Mutating a minibinder against UPF0301 protein EYC70_16270

The target is UPF0301 protein EYC70_16270 from Planctomycetota bacterium.

Target sequence: MLAGVSADLQPGVLLLADPSLTDSNFEGSVVLLCAHGAEGSLGLVLNRPLDFRVDQVLEDPGPFQGEEAPMLWGGPVGLDRLHVLHAGAAGAHSFAVCAGVTFGGAMQELLRLHQAGAPVRFFLGYSGWDAGQLESELQADSWRVVPATAEEVFDARVESLWRRLMAAQDARYHWMRHASTDPRAN

Starting binder: MKKYDYMSYYDELKGKYLIILMEENSKGIFIDFGAVYLDNIDEKEIKENILEIFEKLKEEFLSQ

Structure prediction before any mutation:
Amino acid sequence: MLAGVSADLQPGVLLLADPSLTDSNFEGSVVLLCAHGAEGSLGLVLNRPLDFRVDQVLEDPGPFQGEEAPMLWGGPVGLDRLHVLHAGAAGAHSFAVCAGVTFGGAMQELLRLHQAGAPVRFFLGYSGWDAGQLESELQADSWRVVPATAEEVFDARVESLWRRLMAAQDARYHWMRHASTDPRAN
Amino acid sequence: MKKYDYMSYYDELKGKYLIILMEENSKGIFIDFGAVYLDNIDEKEIKENILEIFEKLKEEFLSQ
Repeated sequence: MLAGVSADLQPGVLLLADPSLTDSNFEGSVVLLCAHGAEGSLGLVLNRPLDFRVDQVLEDPGPFQGEEAPMLWGGPVGLDRLHVLHAGAAGAHSFAVCAGVTFGGAMQELLRLHQAGAPVRFFLGYSGWDAGQLESELQADSWRVVPATAEEVFDARVESLWRRLMAAQDARYHWMRHASTDPRAN
Repeated sequence: MKKYDYMSYYDELKGKYLIILMEENSKGIFIDFGAVYLDNIDEKEIKENILEIFEKLKEEFLSQ
């Protein structure tokens, strides 16, 4: 079995929660896998927005003071940690997750990107997996794995993202494409 | 007083460790400061010298 579940796991895939996944942290979630290796994985939940402004967690005064940028719950781990995804190029302070998607960056450069209209998304907390954990969850059919596109990662319509992606993956879920709201409680 | 932390992930495709460096701000939130790929990780050295690693990364950033 050479096309196993672990062969599909790499940075730059989306993990789509199977409808049977009822863990309140991940039910109905879309997770971008940002780092993955034998020792563990890092992901960011893309579709759970927060009612915080980014300047509420940054220095005052500082970059992004008075700016509106999307702020999301990235996962249950490290809720005192702020992470960022953006469409700019990777540099000395960041790394590419996949084409058009960069993790991290200096705040002044992030502000320039944001003011120029490039997508910038902030995440409080992250999703962590220990060695072998994500592979076991895939063996249990907890996740659908698909390649990410920058369009999907930065899609502002986060409320319907999971339903739209699931409908695209499997005819059994096609009916979800037109559901009006995400049934998860926020 | 500032605190530093890091996250590490072995990237099998690159054959290197991805190290994400974080710095705590005055509100107690850790912000990504830098990311580097290292051929090997010496956790004892990183834990003992994380501030020096951060200062090297800050120097590289400021030299741009």

All structures and binding effects here are computed predictions, plausible but unmeasured.

1. Binder N25 hydrogen-bonds to the backbone of target V57 and rests against E59. What does N25L do? Prediction: The mutant binds worse, so the starting design remains the incumbent. Leucine reaches target L58 and M107, but its side chain cannot hydrogen-bond, and neighboring polar contacts shift. The nonpolar contact probably does not repay that loss.

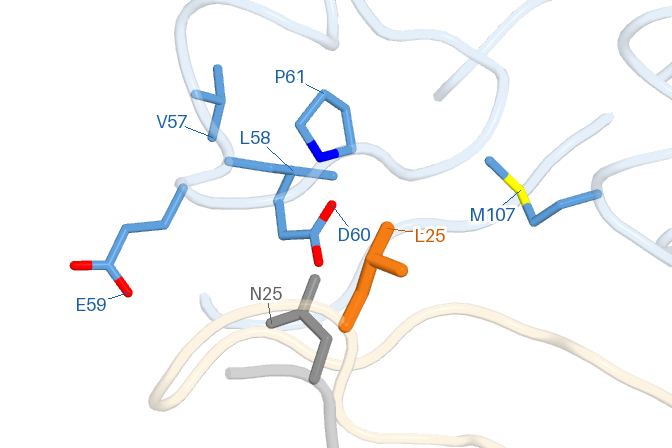
N25L near target V57, L58, E59 and M107, with the old side chain gray, the new one orange and target residues blue. Throughout, dashed lines are the polar contacts of just the one model drawn; only those that persist from model to model count as bonds in the text.

2. Binder E12 grazes target A38, G34 grazes H93, and helical F61 touches H93 and A106. How does E12D/G34A/F61L compare? Prediction: It binds better and becomes the incumbent. D12 meets target G37 and hydrogen-bonds to the A38 backbone, A34 contacts H93, and L61 touches A92 and H93. Binder A35 also gains backbone pairing with target H93. Closer strand pairing may explain the gain, though no mutation is isolated.

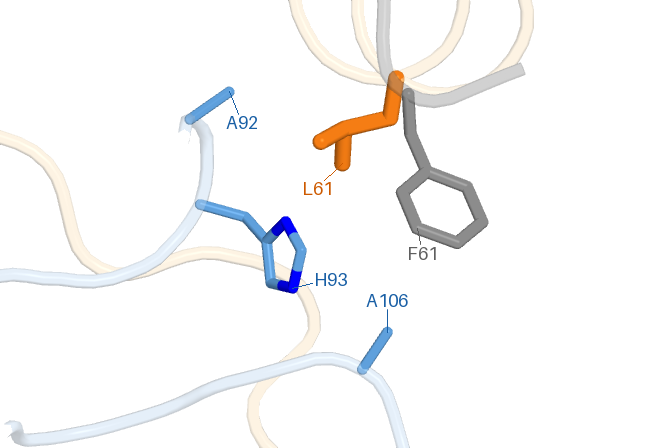
F61L beside target A92, H93 and A106.

3. Binder D12 holds target G37 and A38, I29 touches D80, and V36 touches H93. What follows from D12T/I29M/V36L? Prediction: Binding is about the same, and the incumbent stays. T12 loses steady contact and L36 only brushes the target, while M29 extends to target V57 and R81. Binder Y10 gains backbone bonds to target A38 and E39, so gains may offset losses.

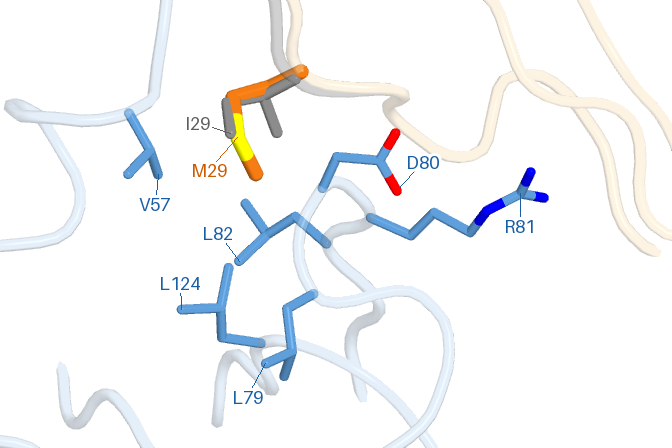
I29M among target V57, D80, R81 and L124.

4. Binder D11 skims target P11 and H36, Y37 contacts F95, L51 has no steady partner, and L61 meets A92 and H93. How does D11S/Y37F/L51E/L61F fare? Prediction: This mutant binds better and takes over as incumbent. F37 keeps target F95, F61 keeps H93, S11 skims H36, and E51 stays out of contact. Binder D12 gains backbone pairing with target H36, which may help, but the credit cannot be divided.

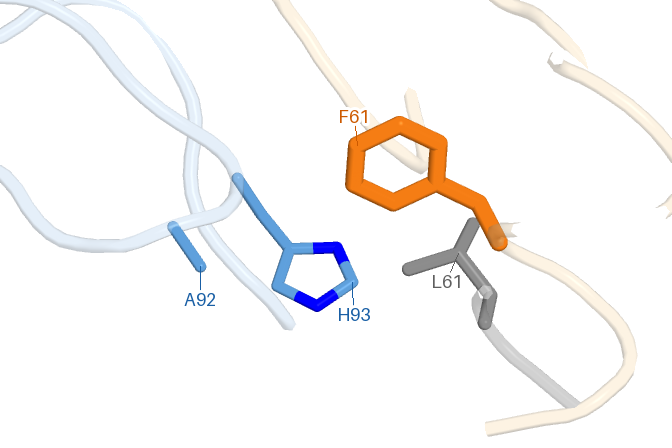
L61F near target A92 and H93, with the old binder laid onto the new pose.

5. Binder L18 lies against target F95, S26 hydrogen-bonds to E59 through backbone and side chain, and F61 touches H93. What about L18F/S26V/F61L? Prediction: The result binds far worse and is dropped. F18 adds target A35, V26 loses the side-chain bond, and L61 hardly reaches H93. Binder D12 also loses its bond to target A38. Since L61 appeared in an improved mutant earlier, crowding by F18 or the lost bonds seem likelier causes.

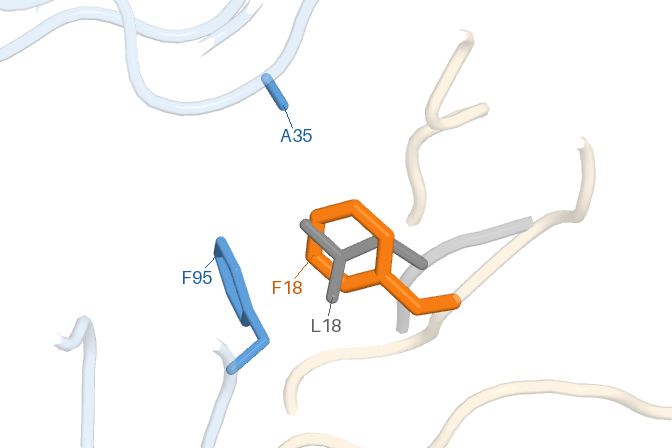
L18F beside target A35 and F95.

6. Binder K27 hydrogen-bonds to the backbone of target D55, Q56 and L58, while L18 touches F95 and S26 bonds to E59. What is the effect of L18Y/S26N/K27W? Prediction: The mutant binds worse than the incumbent. N26 preserves the bonds to target E59, but W27 lies along Q56, V57 and E59 without lysine's hydrogen bonds. Y18 adds target A35, while binder F37 loses target F95. Lysine's amine probably suits these backbone carbonyls better than a bulky ring does.

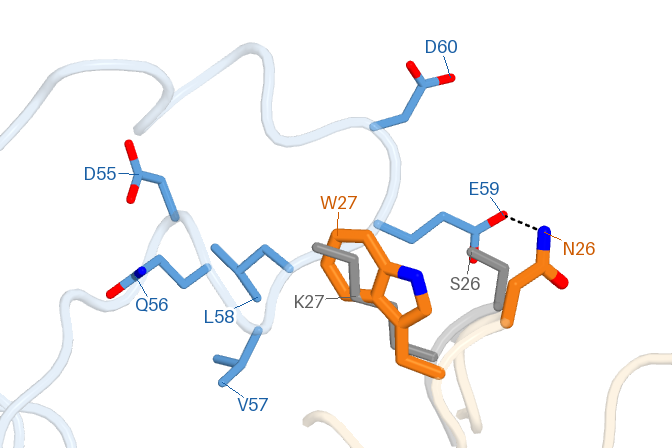
K27W and S26N along target D55 to D60.

7. Binder D12 engages target H36, G37 and A38, L13 touches P11, I31 touches L82, and F61 touches H93. Where does D12E/L13F/I31P/F61I land? Prediction: It binds far worse, leaving the incumbent in place. E12 loses backbone pairing with target H36, F13 makes only glancing contacts, and binder Y17 lets go of target E39. P31 and I61 keep their partners, though proline, lacking an amide hydrogen, may strain the strand.

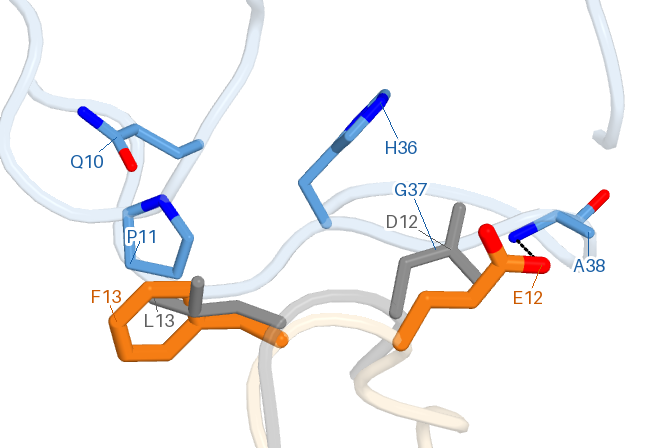
D12E and L13F near target Q10, P11 and H36 to A38.

8. On the binder's helix, K47 forms a salt bridge with target E39. What happens with K47A? Prediction: Binding is essentially unchanged, and K47 is retained. Alanine makes no steady contact, so the bridge appears dispensable, perhaps because water competes for both charges.

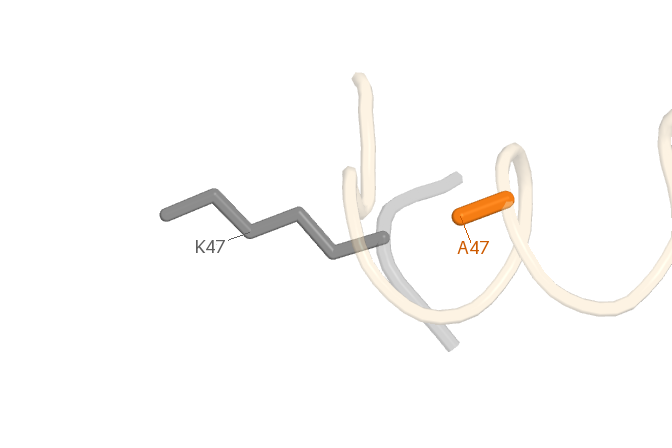
K47A, with the old binder laid onto the new pose and no target residue close enough to draw.

9. Binder M22 touches target R81, N25 and K27 bond to the backbone around V57, and A35 pairs with H93 while touching F95 and F103. How does M22D/N25I/K27F/A35D do? Prediction: This mutant binds far worse and is discarded. It has no reliable pose from which to read contacts. Plausibly, removing hydrogen-bond donors and putting a charge against the target's phenylalanines are both costly.

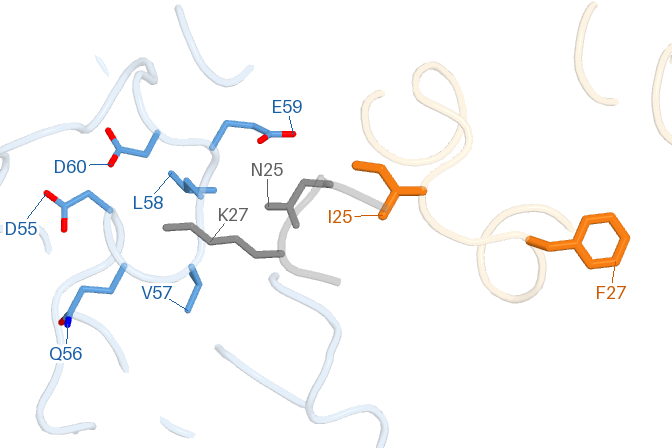
K27F and N25I near target D55 to D60, with the mutant laid onto the incumbent's pose.

10. Binder G28, early in the third strand, makes only faint contact with target D80. What does G28Q change? Prediction: The mutant binds far worse, so glycine stays. No trustworthy pose emerges, and contacts cannot explain the drop. Glycine may permit a backbone shape that glutamine disfavors, positioning the preceding loop.

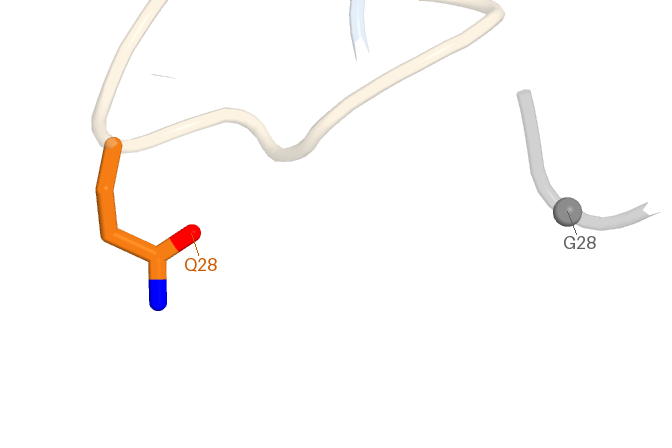
G28Q, with the mutant laid onto the incumbent's pose and no target residue close enough to draw.

11. Binder I46 sits in the helix without a steady target partner. What comes of I46F? Prediction: It binds better and is the new incumbent. F46 has no steady partner either, so direct contacts do not explain the gain. The larger side chain might brace the binder's helix against its strands.

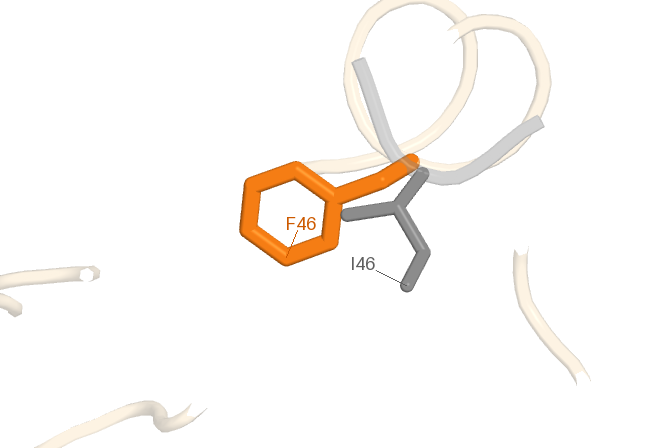
I46F, with no target residue close enough to draw.

12. Binder Y9 contacts target A35, S41 and L42, I20 contacts F103, and F37 contacts F95. How does Y9F/I20V/F37L compare? Prediction: It binds far worse and is set aside. Each mutated position keeps its partners, and F9 adds target Y126, but binder F33 and Q64 lose their bonds to target H93. The smaller V20 and L37 may fill the hydrophobic patch less well, although the contacts leave the size of the drop unexplained.

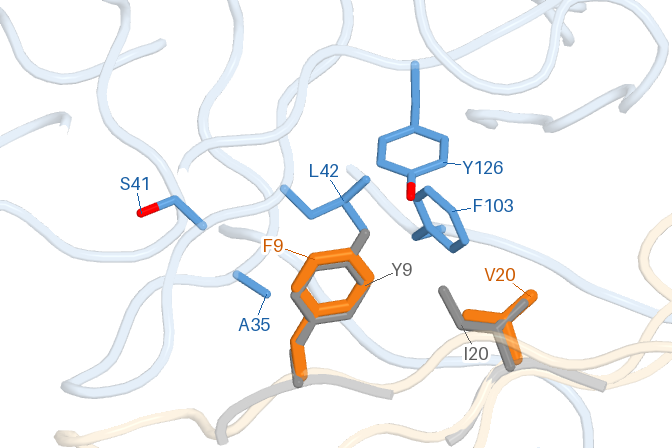
Y9F and I20V with target A35, S41, L42, F103 and Y126.

13. Binder Y17 hydrogen-bonds to target E39, K27 bonds to the Q56 and L58 backbone, and I29 touches D80. What does Y17K/K27I/I29M yield? Prediction: The mutant binds far worse, and the incumbent stands. K17 forms a salt bridge with target E39 and M29 broadens its contacts, but I27 keeps only V57. Binder D12 also loses its bonds to target H36 and A38. I29M appeared in a neutral mutant, so suspicion falls on K27I or Y17K.

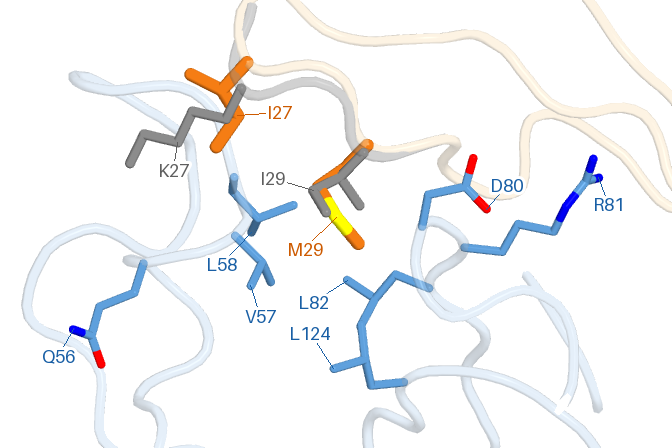
I29M and K27I near target Q56, V57, L58, D80 and R81.

14. Binder S26 bonds to target E59 through both backbone and side chain. What does S26R do on its own? Prediction: It binds about as well, and serine is kept. Arginine preserves the backbone bond and forms a salt bridge with target E59, while binder F33 loses its bond to target H93. The charge pair apparently offers no net advantage.

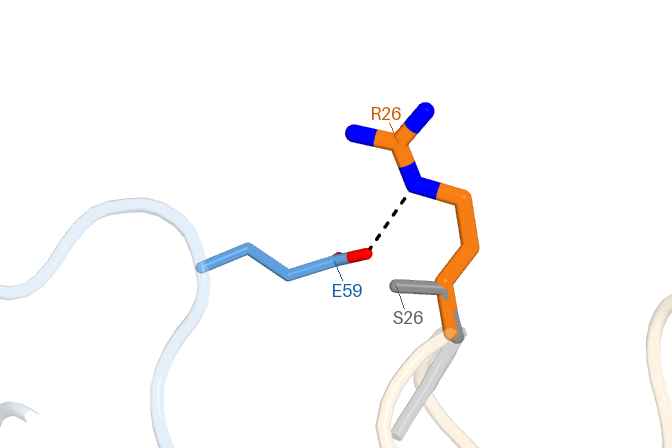
S26R beside target E59.

15. Binder Y9 touches target A35, S41 and L42, L18 touches F95, I31 touches L58 and L82, and F61 touches H93. What results from Y9H/L18M/I31R/F61Y? Prediction: This mutant binds far worse and goes no further. H9 loses target S41 and R31 loses L58, while M18 and Y61 keep their partners. Arginine beside the target's leucines is a plausible culprit, but is not tested alone.

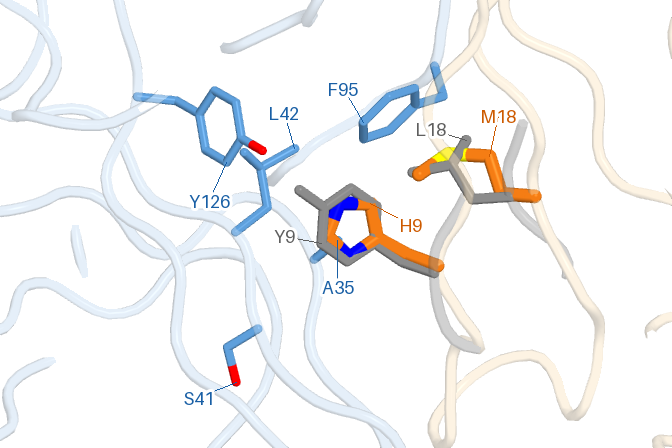
Y9H and L18M with target A35, S41, L42, F95 and Y126.

16. The binder's terminal Q64 hydrogen-bonds to target H93. How does Q64N fare? Prediction: Binding hardly changes, and the incumbent remains. The shorter asparagine makes no steady contact, suggesting that this bond contributes little.

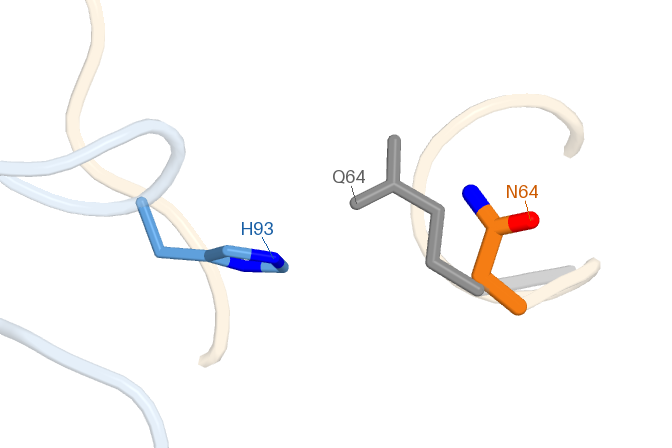
Q64N near target H93.

The best design overall is mutant 11, which carries D11S/E12D/G34A/Y37F/I46F/L51E. It is predicted to bind far better than the start, with a confidently modelled interface.

Final binder: MKKYDYMSYYSDLKGKYLIILMEENSKGIFIDFAAVFLDNIDEKEFKENIEEIFEKLKEEFLSQ

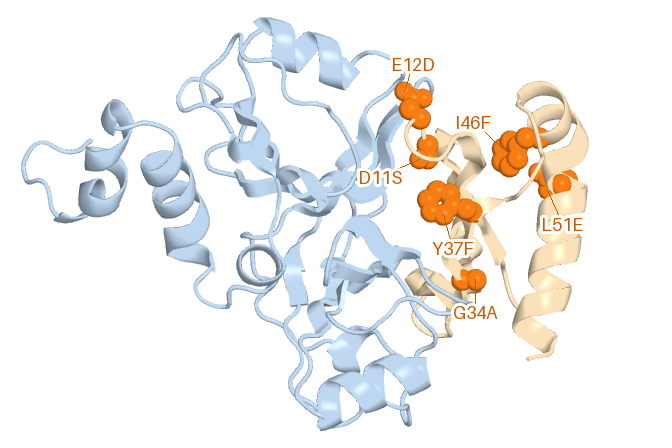
The final complex, with the target pale blue, the binder pale orange and side chains that differ from the start as orange spheres.

The predictions favor a binder that pairs backbone to backbone with the target: binder Y10 and D12 with target G37 and H36, binder F30 with target D80 and L82, and binder A35 with target H93. They also favor hydrogen-bond donors at binder N25 and K27, facing the backbone of target Q56 to L58, followed by glycine at 28. Binder position 26 accepts serine or arginine opposite target E59.

Hydrophobic binder residues L18, I20, A35 and F37 cover target F95 and F103, binder I31 meets target L58 and L82, and binder Y9 lies against target L42. These look worth preserving, though the evidence comes from combined mutations. Away from the interface, phenylalanine is preferred to isoleucine at binder position 46, while the polar contacts of binder K47 and Q64 seem optional.

The predictions argue against replacing binder N25 or K27 with hydrophobic residues and against a side chain like glutamine at 28. More tentatively, they discourage aromatic rings at binder position 18, proline at 31, and charges at 31 or 35.